A helical minibinder against the B5 domain of phenylalanine–tRNA ligase

A protein surface that mixes charged and nonpolar groups poses a double problem: a partner must fit against the nonpolar side chains while compensating any charges it takes out of water. The B5 domain of the phenylalanine–tRNA ligase beta subunit from Mycoplasma mycoides subsp. mycoides SC presented such a surface, spread over helices and loops.

Target sequence: KNKQSLEIKLNEINDLLGTNLTIKQIKSLFKHLDFKITNKDDLLDFQIDQNRIDITSKNDLCEEVARLYSYDKIDE

Starting minibinder, 94 residues: SRRERIRRTVERDIEEARAEFQAYVEFLQRNLGLSEAEARRRAAERDVFALKDLLIVLRAKLAKSSDPADAASLEREVERTLDEAIAEFRRLAQ

In silico complex, binder last:
Amino acid sequence: KNKQSLEIKLNEINDLLGTNLTIKQIKSLFKHLDFKITNKDDLLDFQIDQNRIDITSKNDLCEEVARLYSYDKIDE
Amino acid sequence: SRRERIRRTVERDIEEARAEFQAYVEFLQRNLGLSEAEARRRAAERDVFALKDLLIVLRAKLAKSSDPADAASLEREVERTLDEAIAEFRRLAQ
């Protein structure tokens, strides 16, 4: 059974993606979606949208961050 | 233009979903032991929800437009395009 949450450090996201995103930026990427992101220091806790049964690992989360980040570039 | 960037993003995401669909089905079969039918349903579900999330993000961006009539017209175009792609992936899950 999927518990629908994942913990990941900020640097794990940035190292995998080659980015320098802040926690504020990451939370902003998900602001319109049914994800809840909290943090203690640089350790993030993602409560995953219950419909996203495909997001089960840190790599899946990082792919989602990358995709949403690409949408953010529409405004640049 | 912003309109062109939105169109390109929608087209890119649809094309990437199409291109990766069968590879992901095969991945699910190999790594999770799913039947072809179950793997197809799960792969389609991923693509359906990813495209629905894109629509949510695009609606939010268009709601802030300084030209509401132009934004409404583009929103309808994007919704139709994404809905057609979603229907395509749902058919692949059959």
């Amino acid at each position: 059974k999927n518990k629908q949450s994942l913990e990941i450090k900020l640097n794990e996201i940035n190292d995998l993606l080659g980015t320098n995103l802040t926690i504020k930026q990451i939370k902003s990427l998900f602001k319109h979606l049914d994800f809840k992101i909290t943090n203690k220091d640089d350790l993030l806790d993602f409560q995953i949208d219950q419909n996203r049964i495909d997001i089960t690992s840190k790599n899946d989360l990082c792919e989602e961050v990358a995709r949403l980040y690409s949408y953010d570039k529409i405004d640049e | 233009s912003r309109r062109e960037r939105i169109r390109r993003t929608v087209e890119r995401d649809i094309e990437e979903a199409r291109a990766e669909f069968q590879a992901y089905v095969e991945f699910l079969q190999r790594n999770l032991g799913l039947s072809e039918a179950e793997a197809r349903r799960r792969a389609a579900e991923r693509d359906v929800f990813a495209l629905k999330d894109l629509l949510i993000v695009l609606r939010a961006k268009l709601a802030k437009s300084s030209d509401p009539a132009d934004a409404a017209s583009l929103e309808r175009e994007v919704e139709r395009t994404l809905d057609e792609a979603i229907a395509e992936f749902r058919r692949l899950a059959q």

Structures and outcomes alike were computed rather than measured, each swap being judged from a predicted complex. Initially, the binder's first helix lay along the target's Ser70, Tyr71, Ile74 and Asp75. Its second helix shared part of that patch and reached the target loops carrying His32, Leu33 and Asn51 to Asp54. Each mutant was made from the best design so far, called the template, and compared with it.

1. The first mutant had phenylalanine in place of Leu54, a second-helix residue that rested against the target's Tyr71. Predicted affinity was much lower. The new ring still met Tyr71, but binder Lys61 moved from the target's Ile74 to Asp72. A side chain of different shape may have disturbed the neighboring fit.

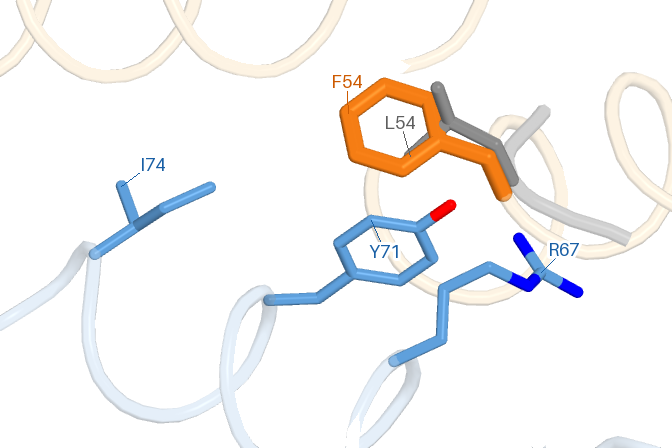
Phenylalanine (orange) in place of binder Leu54 (gray), with target Arg67, Tyr71 and Ile74 in blue. In every panel, a dashed line is a polar contact in that particular model; some don't hold up in repeat predictions, and the text doesn't count them.

2. Arginine was put in place of Phe49, whose ring extended from the second helix to the target's Asn51 and Arg52. This mutant ranked far lower. Arginine kept both contacts and added a hydrogen bond to the Asn51 backbone, which probably could not repay the loss of an aromatic face and the arrival of a positive charge beside Arg52.

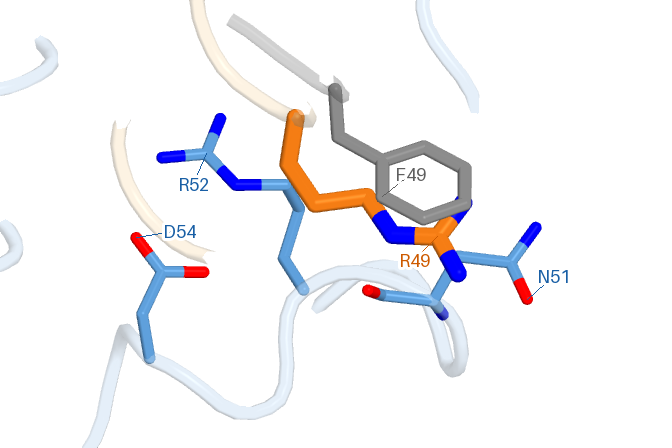
Arginine in place of binder Phe49, with target Asn51, Arg52 and Asp54.

3. On the first helix, glutamine stood in place of Arg12, which had hydrogen-bonded to the target's Ser70. The swap was computed to be unfavorable. Glutamine found no lasting partner on the target; although it can donate hydrogen bonds, it was perhaps too short to span this gap.

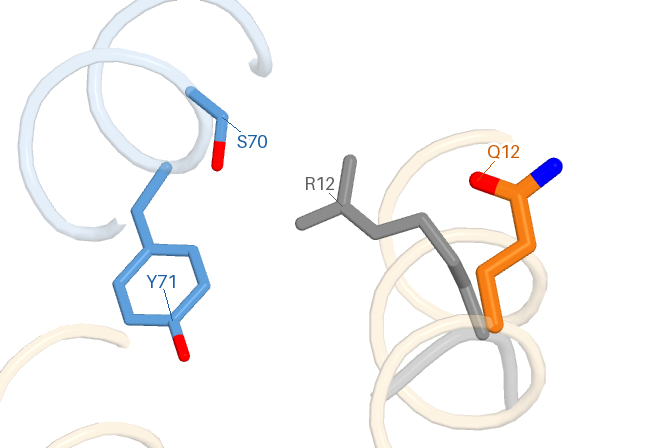
Glutamine in place of binder Arg12, with target Ser70 and Tyr71.

4. The next mutant carried glutamine in place of Lys61, a second-helix residue that lay against the target's Ile74 and formed a salt bridge with Asp75. It ranked lower than the template. Glutamine touched Asp75 and hydrogen-bonded to the target's Tyr71 backbone, while binder Arg5 ceased to rest on Ile74. A neutral amide was apparently a poor substitute for the charge pairing.

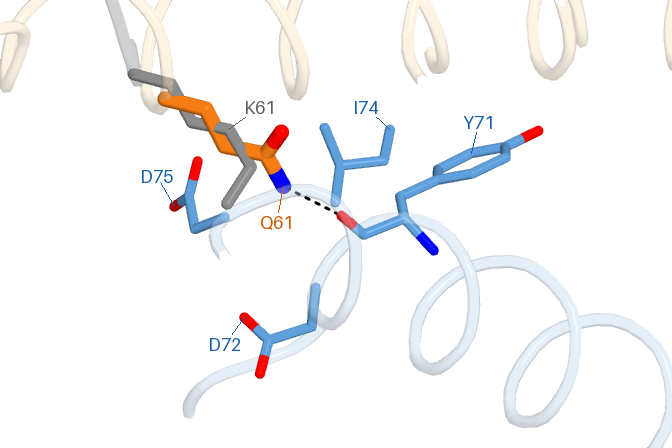
Glutamine in place of binder Lys61, with target Tyr71, Asp72, Ile74 and Asp75.

5. Tryptophan was tried in place of Arg5, which reached from the first helix to touch the target's Ile74 and hydrogen-bond to its backbone. The swap was predicted to be very harmful. Tryptophan made no persistent contact with the target, although binder Lys61 gained a salt bridge to target Asp72. The rigid indole probably could not follow the path of the flexible arginine.

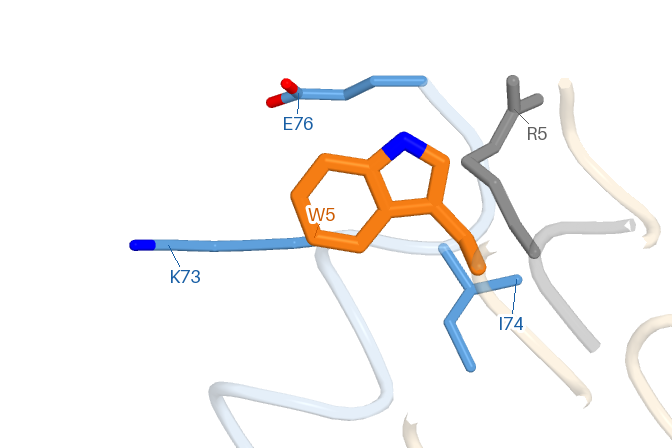
Tryptophan in place of binder Arg5, with target Lys73, Ile74 and Glu76.

6. Threonine in place of Ala60 enlarged a second-helix side chain that sat against the target's His32. Predicted affinity fell sharply. The His32 contact survived, but binder Arg12 lost its hydrogen bond to target Ser70. Threonine branches close to the backbone and suits helices less well than alanine, so crowding or helix strain may have contributed.

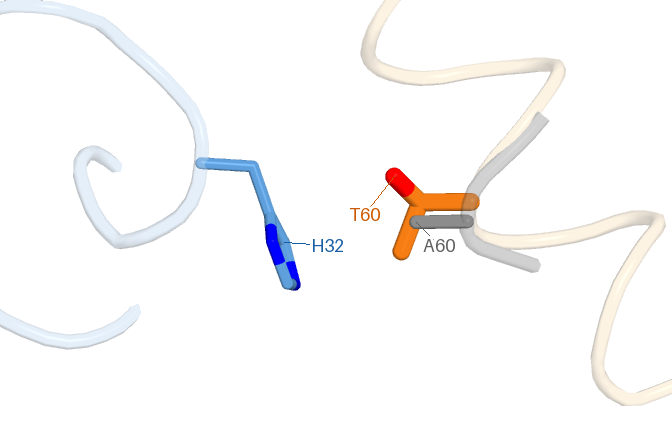
Threonine in place of binder Ala60, with target His32.

7. This mutant had phenylalanine in place of Leu58, a second-helix residue that only grazed the target's Ile74. It ranked far below the template. The ring met target Tyr71 and Ile74, and gains elsewhere included a salt bridge from binder Arg46 to target Asp54. However, binder Arg12 lost its bond to target Ser70, and binder Lys61 its contact with Ile74. The added bulk may have created contacts at the expense of better ones.

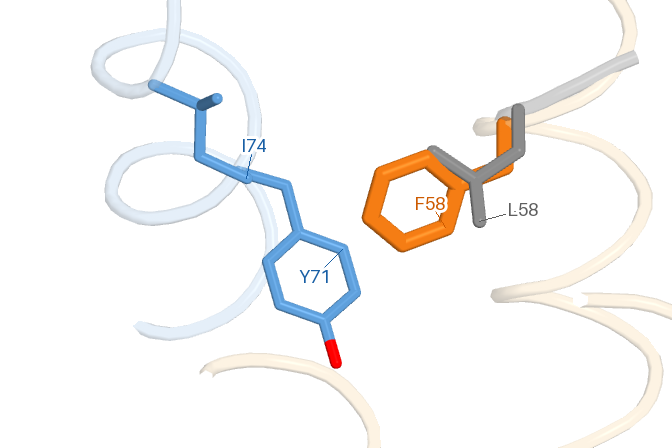
Phenylalanine in place of binder Leu58, with target Tyr71 and Ile74.

8. Threonine was placed at position 49, in place of the phenylalanine that covered the target's Asn51 and Arg52. The swap was computed to be strongly unfavorable. Threonine reached only Arg52, while binder Arg42 picked up target Ile53. Together with the arginine mutant, this suggested that the loop preferred a broad, uncharged surface.

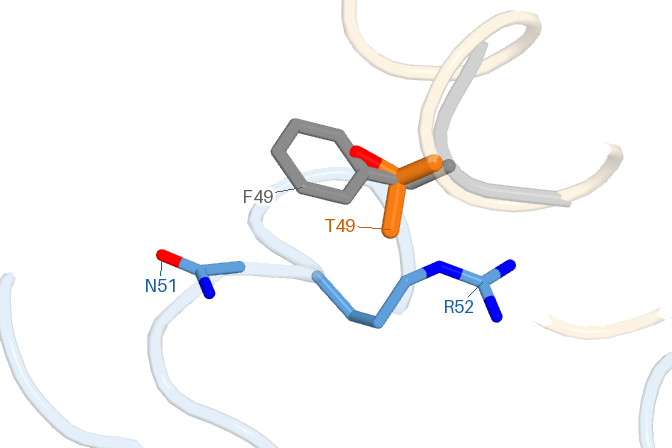
Threonine in place of binder Phe49, with target Asn51 and Arg52.

9. Methionine went in place of Arg5, the binder residue that leaned on the target's Ile74 and bonded to its backbone. Predicted affinity was lower. Methionine preserved the nonpolar contact but not the hydrogen bond, and binder Arg2 lost its salt bridge to target Asp75. Keeping hold of Ile74 may explain why the penalty was smaller than with tryptophan.

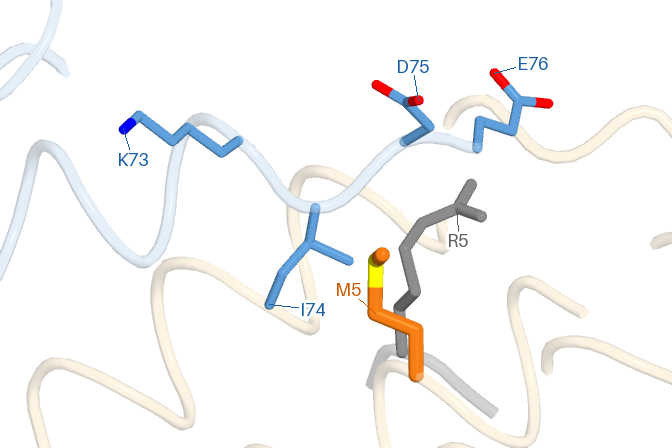
Methionine in place of binder Arg5, with target Lys73, Ile74, Asp75 and Glu76.

10. Farther along the first helix, arginine was put in place of Tyr24, which had no consistent contact with the target. The mutant ranked higher and became the template. Arg24 formed a salt bridge with target Glu63, and binder Arg5 gained a hydrogen bond to the target's Glu76 backbone. The new charge pair probably outweighed any repulsion as binder Arg46 came near target Arg52.

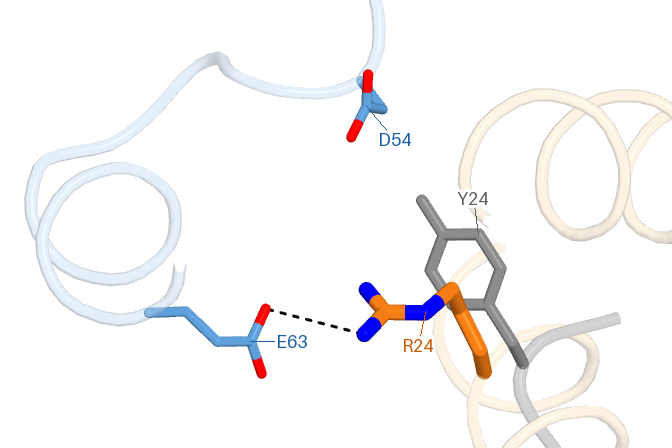
Arginine in place of binder Tyr24, with target Asp54 and Glu63.

11. With Arg24 present, phenylalanine was again tried in place of Leu54, the binder residue adjoining the target's Tyr71. The swap was predicted to be severely harmful. The ring kept that contact, but binder Arg5 and Lys61 both stopped resting on target Ile74. In either template, then, phenylalanine seemed to unsettle the fit around Ile74.

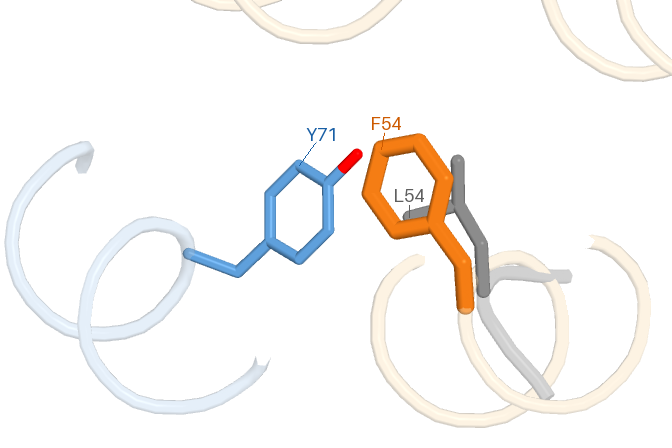
Phenylalanine in place of binder Leu54, with target Tyr71.

12. Lysine in place of Arg24 changed the binder's partner for target Glu63 while conserving its charge. Computed affinity was lower. Lysine held no stable contact with the target, and the relief of some close approaches between like charges did not compensate. The salt bridge probably depended on arginine's longer reach or its broad guanidinium group.

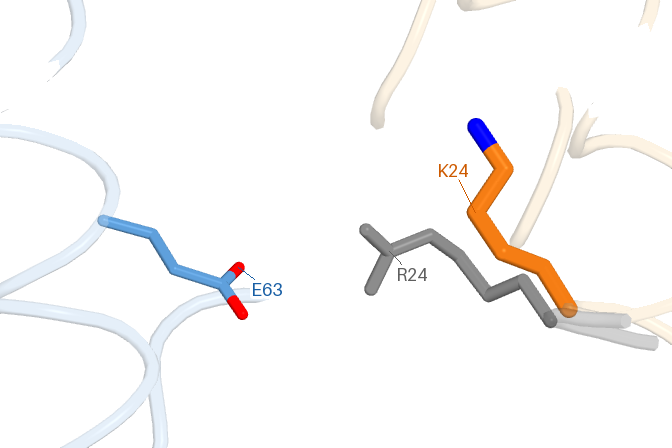
Lysine in place of binder Arg24, with target Glu63.

13. The next mutant carried arginine in place of Thr9, a first-helix residue touching the target's Tyr71 and Ile74. The swap was predicted to be helpful, and it joined Arg24 in the template. Arg9 gave up Tyr71, stayed against Ile74 and hydrogen-bonded to target Ser70. Nearby, binder Arg5 and Ile6 no longer rested on Ile74, and Arg5 formed a salt bridge with target Asp75. The benefit may have come from the new hydrogen bond, this rearrangement, or both.

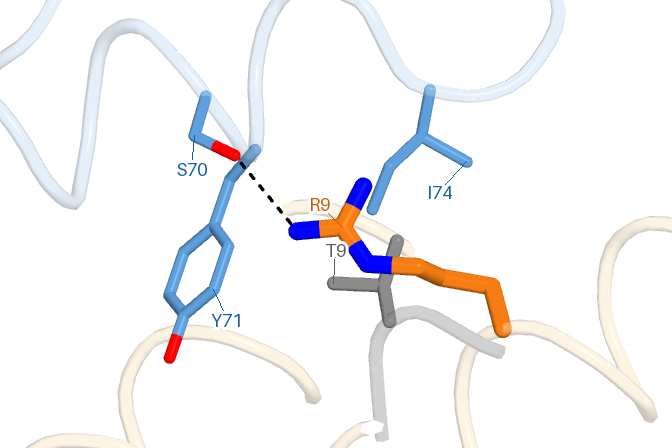
Arginine in place of binder Thr9, with target Ser70, Tyr71 and Ile74.

14. Methionine in place of Leu54 set an unbranched side chain where the binder met the target's Tyr71. This mutant ranked much lower. Methionine still touched Tyr71, but the binder shifted on the target. Its Arg5 lost the salt bridge to target Asp75, and its Arg46 lost a hydrogen bond to the target's Asp54 backbone. Given the phenylalanine results, leucine's particular shape appeared to matter beyond its nonpolar character.

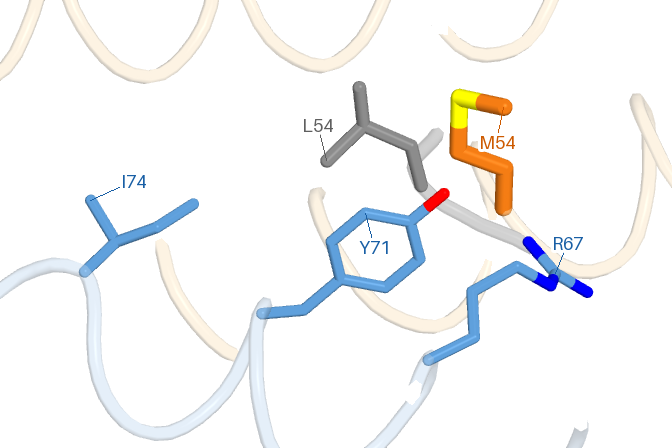
Methionine in place of binder Leu54, with target Arg67, Tyr71 and Ile74.

15. Leucine was put in place of Arg46 on the second helix. In the template, this arginine lay near the target's Arg52, bonded to the Asp54 backbone and formed salt bridges with Asp54, Asp60 and Glu63. Predicted affinity was far lower. Leucine merely lay against Arg52 and Asp54. Pairing with the acidic cluster was probably worth much more than relief from a neighboring positive charge.

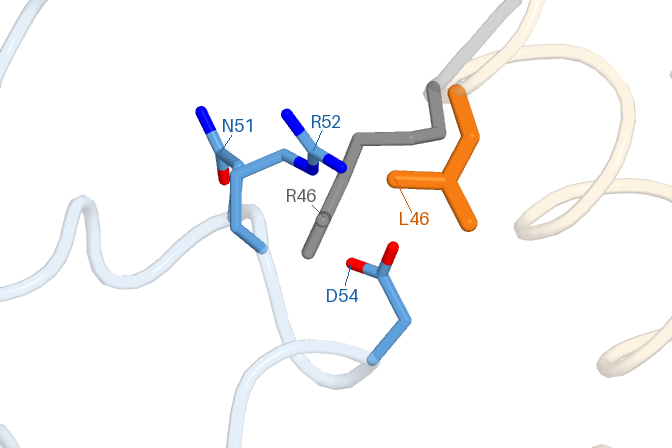
Leucine in place of binder Arg46, with the old binder laid onto the new pose and target Asn51, Arg52 and Asp54 drawn.

16. Asparagine stood in place of Arg9, the binder residue that bonded to the target's Ser70 and touched Ile74. The swap was computed to be unfavorable. Asparagine stayed against Ile74 and hydrogen-bonded to the target backbone there and at Glu76, but the Ser70 bond disappeared, as did the salt bridge from binder Arg5 to target Asp75. Like threonine, it may have lacked the length and charge to support that arrangement.

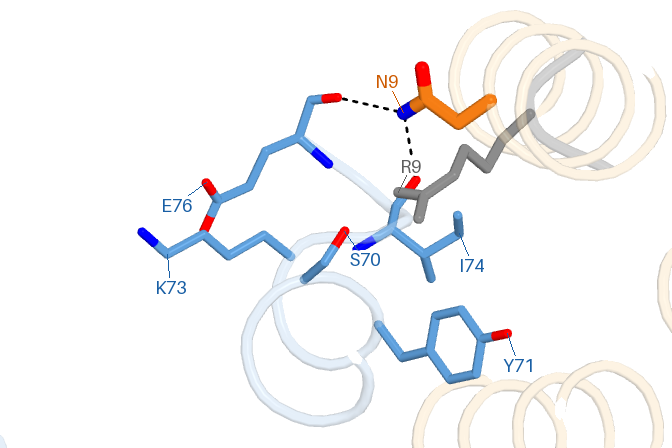
Asparagine in place of binder Arg9, with target Ser70, Tyr71, Ile74 and Glu76.

17. Isoleucine was tried in place of Ala50, a second-helix residue that nestled against the target's Arg67 and hydrogen-bonded through its own backbone to Tyr71. The mutant ranked far lower. Isoleucine still met Arg67, but first-helix contacts rearranged, with gains at target Tyr71 and Ile74 and losses at Asp75. A bulky, branched side chain probably fitted poorly where the two proteins approached so closely.

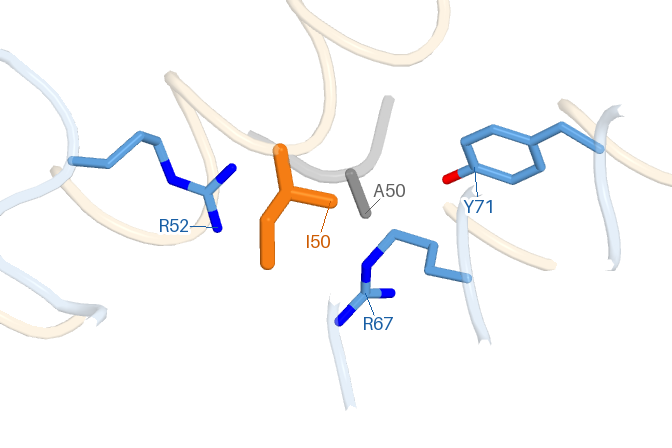
Isoleucine in place of binder Ala50, with target Arg52, Arg67 and Tyr71.

The best design overall carried arginine in place of both Thr9 and Tyr24. It ranked far higher than the starting design, and its interface was predicted with confidence.

Final sequence: SRRERIRRRVERDIEEARAEFQARVEFLQRNLGLSEAEARRRAAERDVFALKDLLIVLRAKLAKSSDPADAASLEREVERTLDEAIAEFRRLAQ

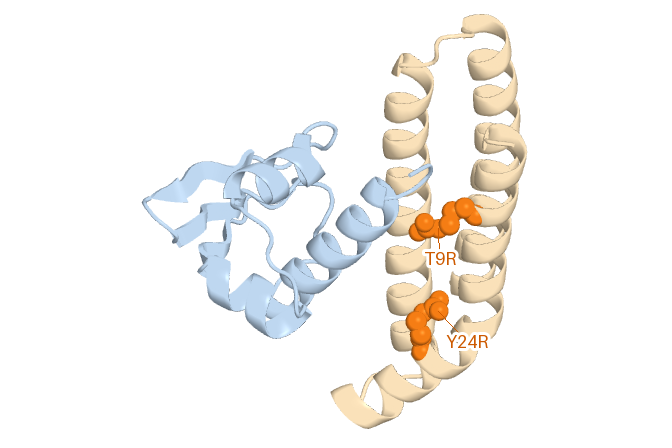
The final complex, with the target in pale blue, the binder in pale orange and binder Arg9 and Arg24 as orange spheres.

The predictions favored a closely fitted nonpolar face on the binder's second helix: an aromatic ring at position 49 against target Arg52, leucine at 54 against target Tyr71, and small alanines at 50 and 60 against target Arg67 and His32. Binder Asp53, Ile56 and Val57 also lay in the interface but were never varied.

Around that face, the predictions favored long, positively charged side chains. Binder Arg46 engaged the target's acidic cluster, Arg9 reached target Ser70, and Arg5 and Lys61 held the target's stretch from Asp72 to Asp75. Arginine was also preferred at binder positions 12 and 24, although their earlier bonds were not among the final design's contacts, which left their roles less certain. The changes to avoid, by the same predictions, were added bulk at positions 50, 58 and 60, a different shape at 54, loss of the ring at 49, and neutral replacements for the basic residues at 5, 9, 12, 46 and 61.